# Fitting a helical minibinder to a DUF2124 protein

This site on a DUF2124 domain-containing protein from Euryarchaeota poses a mixed chemical problem. A binder must cover a nonpolar surface of phenylalanine, leucine and proline while accommodating the charged side chains and exposed backbone around it.

Target sequence: MATKEVFHGVPGILRPFKEFIESKGLKKGDQIVYYGVPGTCTPFIELLGFALRSLELEQVFVPYVDETKAKKLVHVDNVGMQANATAPALKPKALVIMGGLSMPNVPVKAEQVKAVIGKHAGSAVIGVCFMHMFEKAGWLNTVSFDCLIDANIDPVEVTK

Starting 72-residue minibinder: MSPYERFYMPLIPEMAPELKKLAMEDGKSDKQAIEMVLNYLKRVLRYAEEYGNGNPDVIKHIKRLIKYYESQ

The two are predicted to dock like this:
Amino acid sequence: MATKEVFHGVPGILRPFKEFIESKGLKKGDQIVYYGVPGTCTPFIELLGFALRSLELEQVFVPYVDETKAKKLVHVDNVGMQANATAPALKPKALVIMGGLSMPNVPVKAEQVKAVIGKHAGSAVIGVCFMHMFEKAGWLNTVSFDCLIDANIDPVEVTK
Amino acid sequence: MSPYERFYMPLIPEMAPELKKLAMEDGKSDKQAIEMVLNYLKRVLRYAEEYGNGNPDVIKHIKRLIKYYESQ
């Protein structure tokens, strides 16, 4: 794992995400694959994908860990990134594991994610979660990330 | 409300301005960037209705943001 650094807000998620992907030398046409819960993770995956738009990567969303249901993330002018096109063959250089997969009642176990990572050995592996979801679910004992972005709500400001 | 919705409530107001900023960095006009933000927020609303068990406070919050950007 990389050295821990503290960032703030949504730019504090998107910037280190893009920097990590760039640091792995992904080039135009290289593939990045996001694994997440449909609906719950999808809006944030779209934003992460938009942050990478200048790299001209092939971006793919896989619901849960079911690669047979993969969808391509496409940039639609004046709309942004959408996960609604036919998926290409999976040849990832980077894997993005969304923390929502670790929620109770989500039908994904840490061992299944480890297996998917092993299937794509050599890919860079980054986790993106909120409020220590991976740690609280015990997934850090099973899944190894090259980079972990863990966004926390702090501080909370209340004005009355 | 799902754990993601509980954490998305404070993040959604920040996601929209960041998307607008990124779109304008690409050379979009202010109007074009607002249109992109509106399309994004409408997708977020659809996801919240379909996957977030329809929590009325989440729905109301997203709808307020849509109205804000529509008035811009």
């Amino acid at each position: 794992m990389a050295t821990k650094e503290v960032f703030h807000g949504v730019p504090g998620i998107l910037r280190p995400f893009k920097e990590f992907i760039e640091s792995k030398g992904l080039k135009k046409g290289d593939q990045i694959v996001y694994y997440g819960v449909p609906g719950t993770c999808t809006p944030f995956i779209e934003l992460l994908g938009f942050a990478l738009r200048s790299l001209e990567l092939e971006q793919v969303f896989v619901p849960y860990v079911d690669e047979t249901k993969a969808k391509k993330l496409v940039h639609v002018d004046n709309v942004g990134m959408q996960a609604n096109a036919t998926a290409p063959a999976l040849k990832p250089k980077a894997l993005v594991i969304m923390g929502g997969l670790s929620m109770p009642n989500v039908p994904v176990k840490a061992e299944q994610v480890k297996a998917v990572i092993g299937k794509h050995a050599g890919s860079a592996v980054i986790g993106v979660c909120f409020m220590h979801m991976f740690e609280k679910a015990g997934w850090l004992n099973t899944v190894s990330f090259d980079c972990l972005i863990d966004a926390n709500i702090d501080p909370v400001e209340v004005t009355k | 409300m799902s754990p993601y919705e509980r954490f998305y409530m404070p993040l959604i107001p920040e996601m929209a301005p960041e998307l607008k900023k990124l779109a304008m960095e690409d050379g979009k006009s202010d109007k074009q960037a607002i249109e992109m933000v509106l399309n994004y927020l409408k997708r977020v609303l659809r996801y919240a209705e379909e996957y977030g068990n329809g929590n009325p406070d989440v729905i109301k919050h997203i709808k307020r943001l849509i109205k804000y950007y529509e008035s811009q």

All structures and binding outcomes here come from computation, and none from measurement. The binder meets the target mainly with its first two helices. Each variant carries mutations in the template, which is the best binder so far.

## Polar contacts along both helices

Predicted affinity for the Tyr8→Phe/Glu18→Asp/Asp26→Glu variant drops sharply. In the template, Tyr8 hydrogen-bonds to the backbone of target Thr40, Glu18 lies against target Val10, Pro11 and Leu14, and Asp26 pairs with target Arg53. The mutations look conservative, yet the variant cannot be placed reliably, and none can be blamed individually.

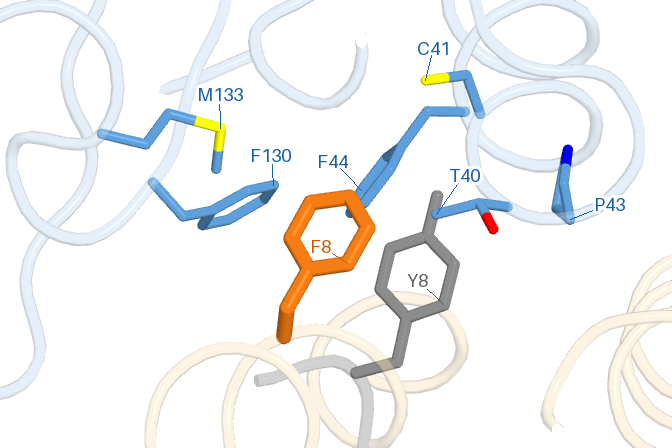
Tyr8→Phe, with the old side chain gray, the new one orange, and target residues including Thr40 and Phe130 blue. Here and below, any dashes link polar atoms that lie close in one sampled model; some don't hold up in repeat predictions, and the text doesn't count them.

The Asp26→Asn/Arg43→Glu/Tyr51→Ile variant is expected to lose much of its affinity. It removes the charges that pair with target Arg53 and Glu46, and the ring covering target Pro38 and Gly39. Repulsion between binder Glu43 and target Glu46 is plausible, but no dependable binding geometry emerges.

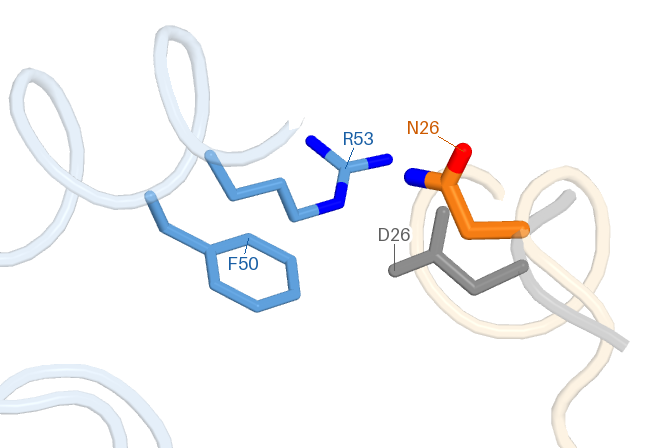
Asp26→Asn near target Phe50 and Arg53, with the variant overlaid on the template's pose.

Arg43→Met alone is likely detrimental to binding. On helix 2, Arg43 forms a salt bridge with target Glu46, hydrogen-bonds to the backbone of target Val79 and touches target Gln82. Methionine merely rests against Glu46, suggesting that a long side chain cannot substitute for arginine's charged, hydrogen-bonding tip.

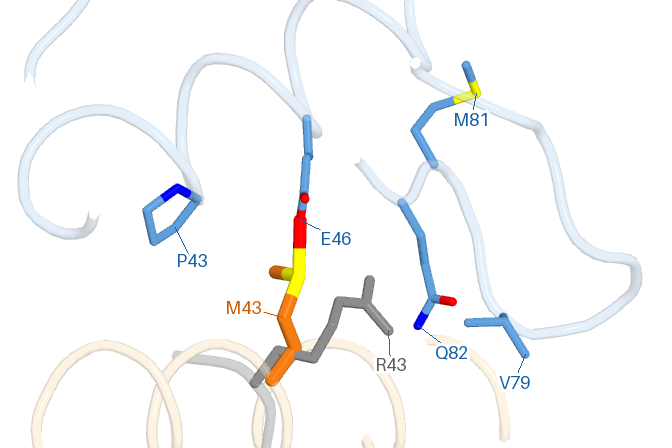
Arg43→Met beside target Glu46, Val79 and Gln82.

Computed affinity for the Glu14→Asp/Glu18→Ile/Asn39→Arg variant goes down. The shorter Asp14 loses a hydrogen bond to the backbone of target Val10, Arg39 loses another to that of target Asn78, and Ile18 no longer reaches target Leu14. Backbone bonds demand precise reach, which may explain part of the decline.

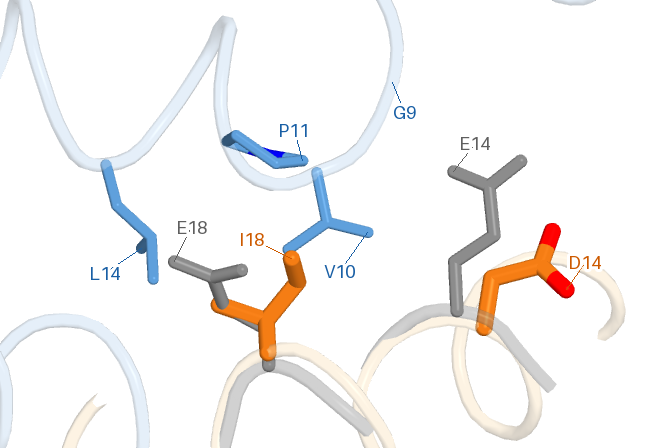
Glu18→Ile and Glu14→Asp near target Val10, Pro11 and Leu14.

## The middle of helix 1

The Leu19→Arg variant is predicted to lose affinity. Leu19 sits against target Leu47 and Phe50. Arginine gives up Leu47 and bonds to the backbone of target Val79, while binder Arg43 loses its own bond there. Nonpolar packing is apparently sacrificed for an interaction the template already has.

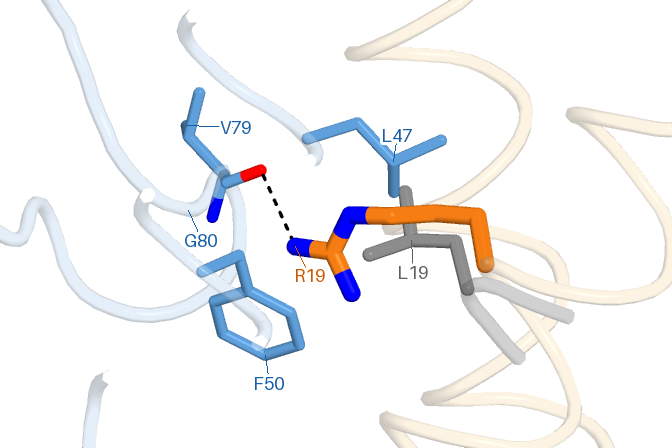
Leu19→Arg among target Leu47, Phe50 and Val79.

Pro17→Lys is likely beneficial for binding, and this variant becomes the template. Neither residue touches the target consistently, so contacts do not explain the gain. Proline lacks the backbone hydrogen that helices use for bonding, and replacing it may steady helix 1.

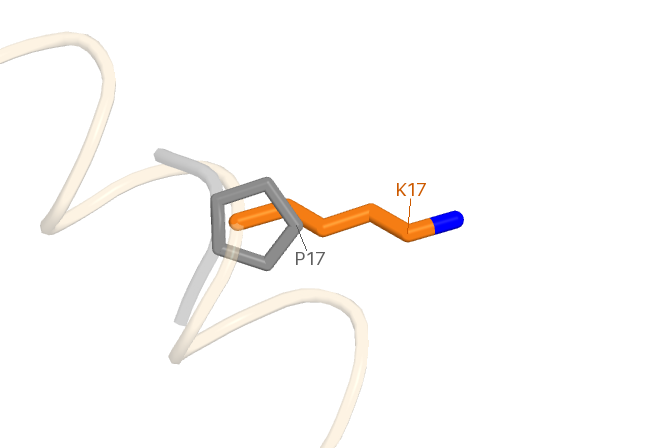
Pro17→Lys, with no target residue close enough to draw.

## Packing across the central face

Modelled affinity for the Tyr4→Phe/Met15→Leu/Tyr40→Val variant falls steeply. Position 4 shifts from target Thr40 to target Met103 and Met133, while Leu15 keeps methionine's partners. The small Val40 loses both packing and a backbone hydrogen bond at target Pro43. A gap there is a possible cause, though not an isolated one.

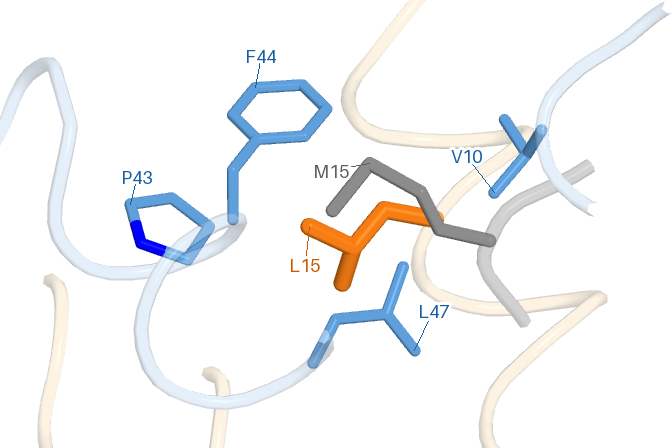
Met15→Leu against target Pro43, Phe44 and Leu47.

The Tyr4→His/Glu35→Leu/Tyr47→Lys variant is expected to bind more weakly. Tyr47 spans target Gly39, Thr42 and Pro43 and hydrogen-bonds to target Glu46, whereas lysine only grazes this patch. His4 trades target Thr40 for Met103, and position 35 stays peripheral. Positive charge near Glu46 does not appear to replace the ring.

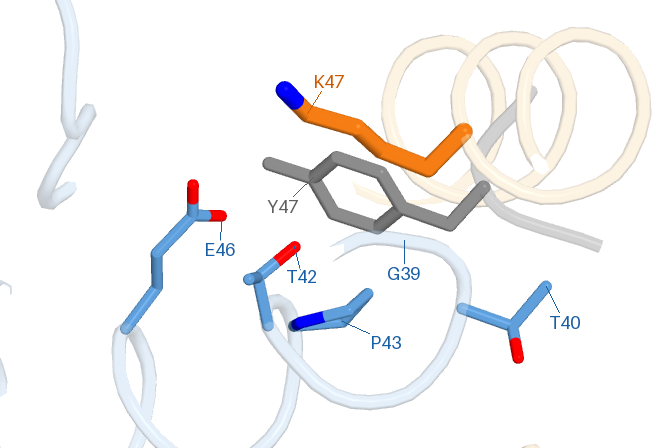
Tyr47→Lys near target Gly39, Thr42 and Glu46.

Pro10→Asn/Leu22→Phe/Asp26→Asn is likely very harmful to binding. Position 10 loses target Ile153, and Asn26 reduces the salt bridge with target Arg53 to a hydrogen bond. Phe22 adds target Leu14 and Ala51 but forfeits its backbone bond to Arg53. A loosened hold on that arginine may contribute.

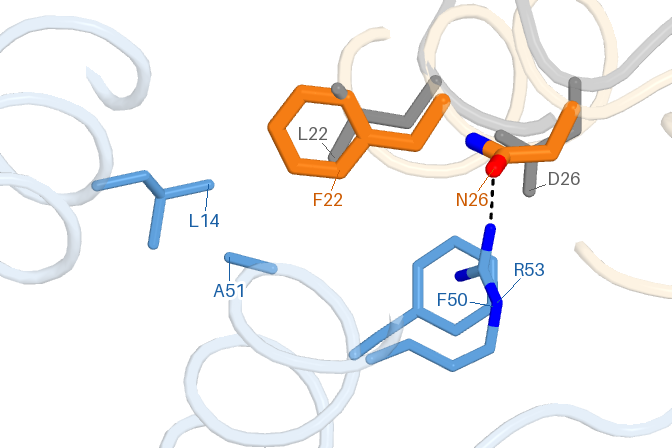
Leu22→Phe and Asp26→Asn near target Leu14, Phe50 and Arg53.

Predicted affinity for the Leu22→Met variant stays about the same. Methionine preserves the contact with target Phe50 and the backbone bond to target Arg53, and also reaches target Leu14, Leu47 and Ala51. The cost of ordering a flexible chain may offset this wider packing. The template keeps leucine.

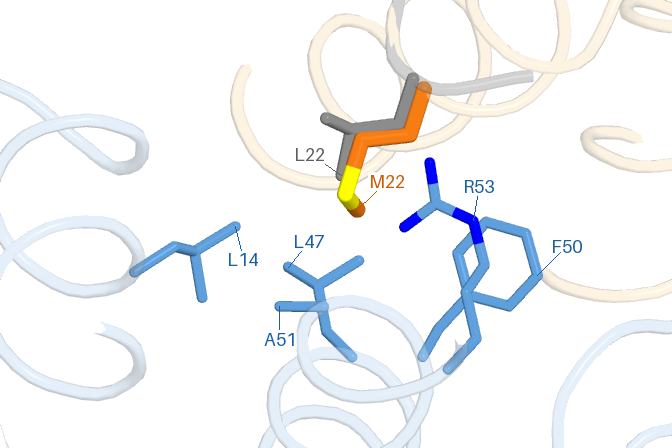
Leu22→Met among target Leu14, Leu47, Phe50 and Arg53.

The Tyr40→Phe variant is computed to keep roughly the template's affinity and is not adopted. The hydrogen bond to the backbone of target Pro43 disappears, but the ring still lies against that proline. The hydroxyl therefore seems dispensable.

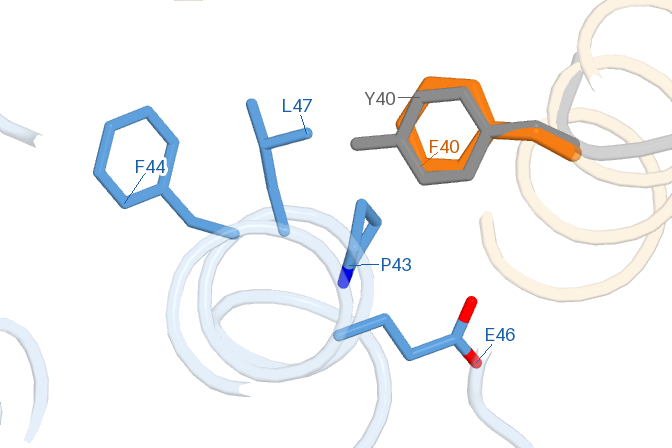
Tyr40→Phe beside target Pro43.

## Neighbors of the central face

Phe7→Glu/Glu18→Lys/Val44→Gln is likely unfavorable for binding. Glu7 gains a hydrogen bond to the backbone of target Ile153 and Gln44 gains another to target Glu46, while Lys18 loses target Pro11 and binder Tyr47 loses target Pro43. The new bonds may not repay the cost of stripping water from polar groups beside target Phe130 and Pro43.

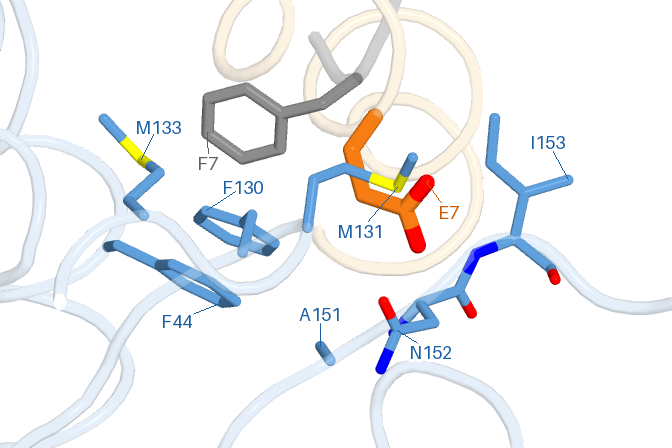
Phe7→Glu near target Phe130, Met131 and Ile153.

Computed affinity for the Glu18→Tyr/Leu19→Ile/Tyr47→Trp variant drops by a large margin. Tyr18 keeps the same partners, but Ile19 loses target Phe50. Trp47 still bonds to target Glu46 yet no longer covers target Pro43. Similar chemistry in a different shape seems to fit poorly, though the effects cannot be separated.

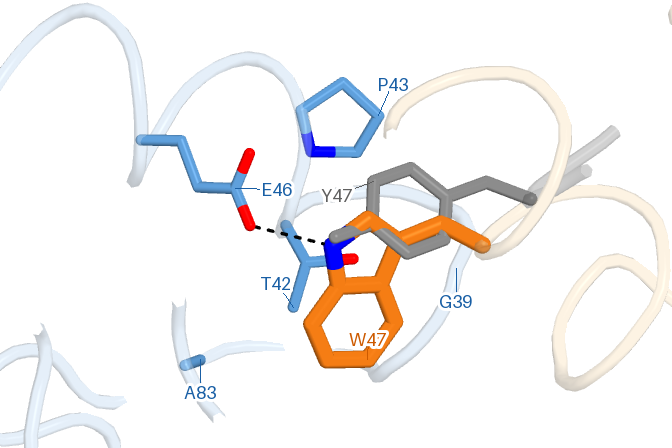
Tyr47→Trp near target Thr42, Pro43 and Glu46.

The Arg6→Gln/Leu19→Ile/Val44→Arg variant is predicted to lose affinity. Gln6 gives up a marginal contact with target Ile153, and Arg44 meets target Pro43 as valine does. Ile19 again keeps target Leu47 but misses Phe50, hinting that leucine's more distant branch point suits this spot.

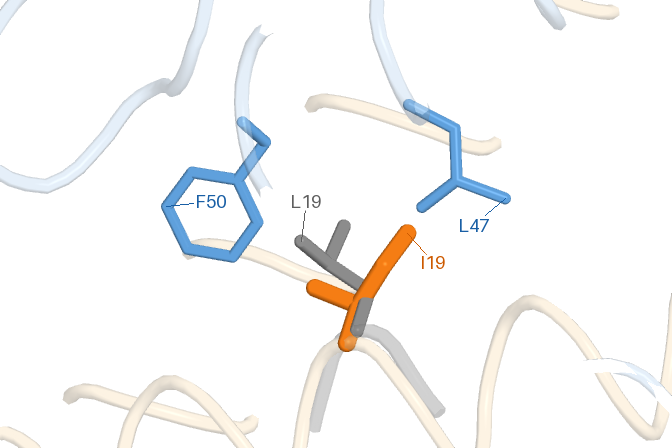
Leu19→Ile beside target Leu47 and Phe50.

## From the end of helix 2 back to helix 1

Tyr51→His is likely neutral for binding, and the template is unchanged. Either ring rests on target Pro38 and Gly39, although binder Tyr4 loses target Thr40 in the variant. This edge appears to tolerate a smaller, more polar ring.

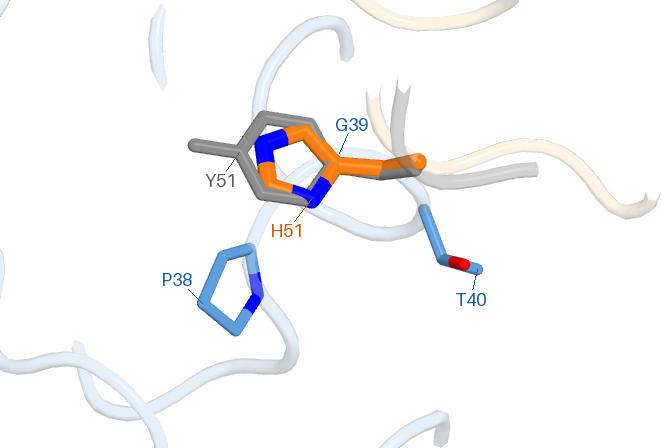
Tyr51→His beside target Pro38 and Gly39.

Predicted affinity for the Leu22→Met/Met36→Gln/Gly54→Val variant goes up, making it the new template. Met22 adds packing against target Leu14, Ala51 and Arg53, Gln36 retains target Phe50, Asn78 and Val79, and Val54, in a loop, makes no lasting contact. Farther away, binder Pro3 gains target Thr40 and Met103, and binder Tyr4 trades target Thr40 for a bond to the backbone of Gly39. Because Leu22→Met alone is neutral, the gain presumably needs at least one of the other mutations.

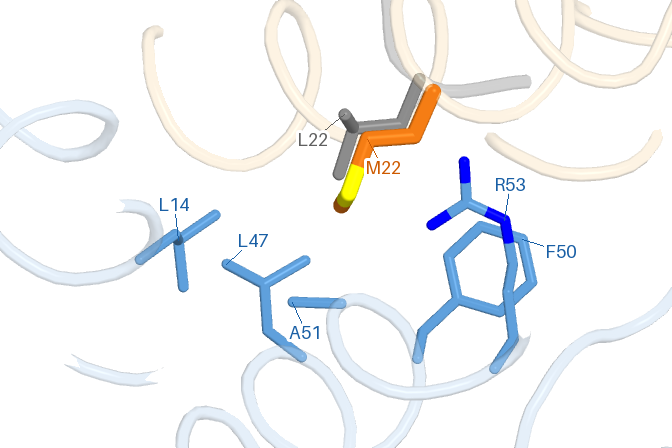
Leu22→Met among target Leu14, Phe50, Ala51 and Arg53.

The Met15→His variant is expected to lose affinity relative to this template. Met15 nestles among target Val10, Pro43, Phe44 and Leu47. Histidine misses Pro43, and the newly gained contacts of binder Pro3 and Tyr4 vanish. A rigid polar ring probably suits this oily patch less well than a flexible chain.

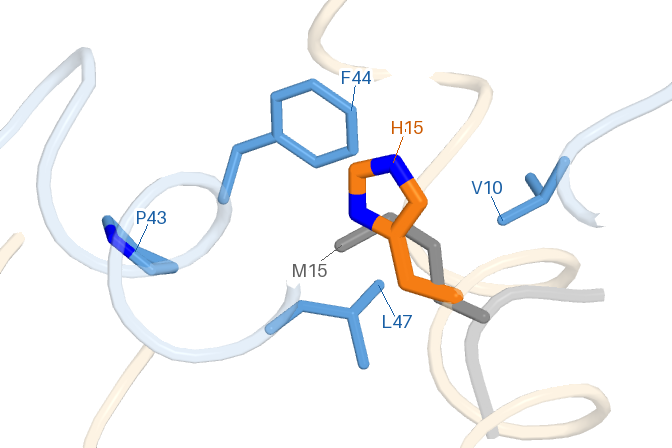
Met15→His among target Val10, Pro43, Phe44 and Leu47.

## The whole interface

The best design carries Pro17→Lys/Leu22→Met/Met36→Gln/Gly54→Val and is predicted to bind far better than the starting minibinder.

Final sequence: MSPYERFYMPLIPEMAKELKKMAMEDGKSDKQAIEQVLNYLKRVLRYAEEYGNVNPDVIKHIKRLIKYYESQ

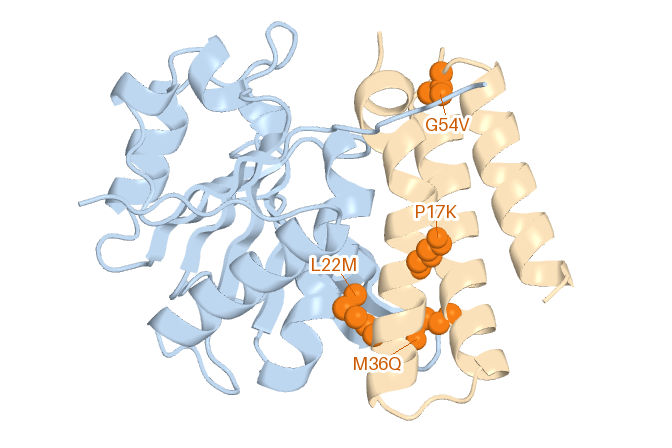
The final complex, with the target pale blue, the binder pale orange and side chains that differ from the start as orange spheres.

The predictions favor a nonpolar face on helix 1: Phe7 and Leu11 against target Phe130, Met15 against target Phe44 and Leu47, and Leu19 with leucine or methionine at 22 against target Phe50. On helix 2 they favor tyrosine or phenylalanine at 40, and Arg43 and Tyr47 facing target Glu46. They also lean toward keeping Asp26 for target Arg53, and Tyr8, Glu14 and Asn39 for the target backbone, although these positions, like 7 and 47, are changed only in combination.

Away from the contacts, the predictions prefer lysine to proline at 17, and they favor Gln36 and Val54 as a set with Met22. They argue against histidine at 15, arginine at 19, removing the charge at 43, and trading established nonpolar packing for extra hydrogen bonds.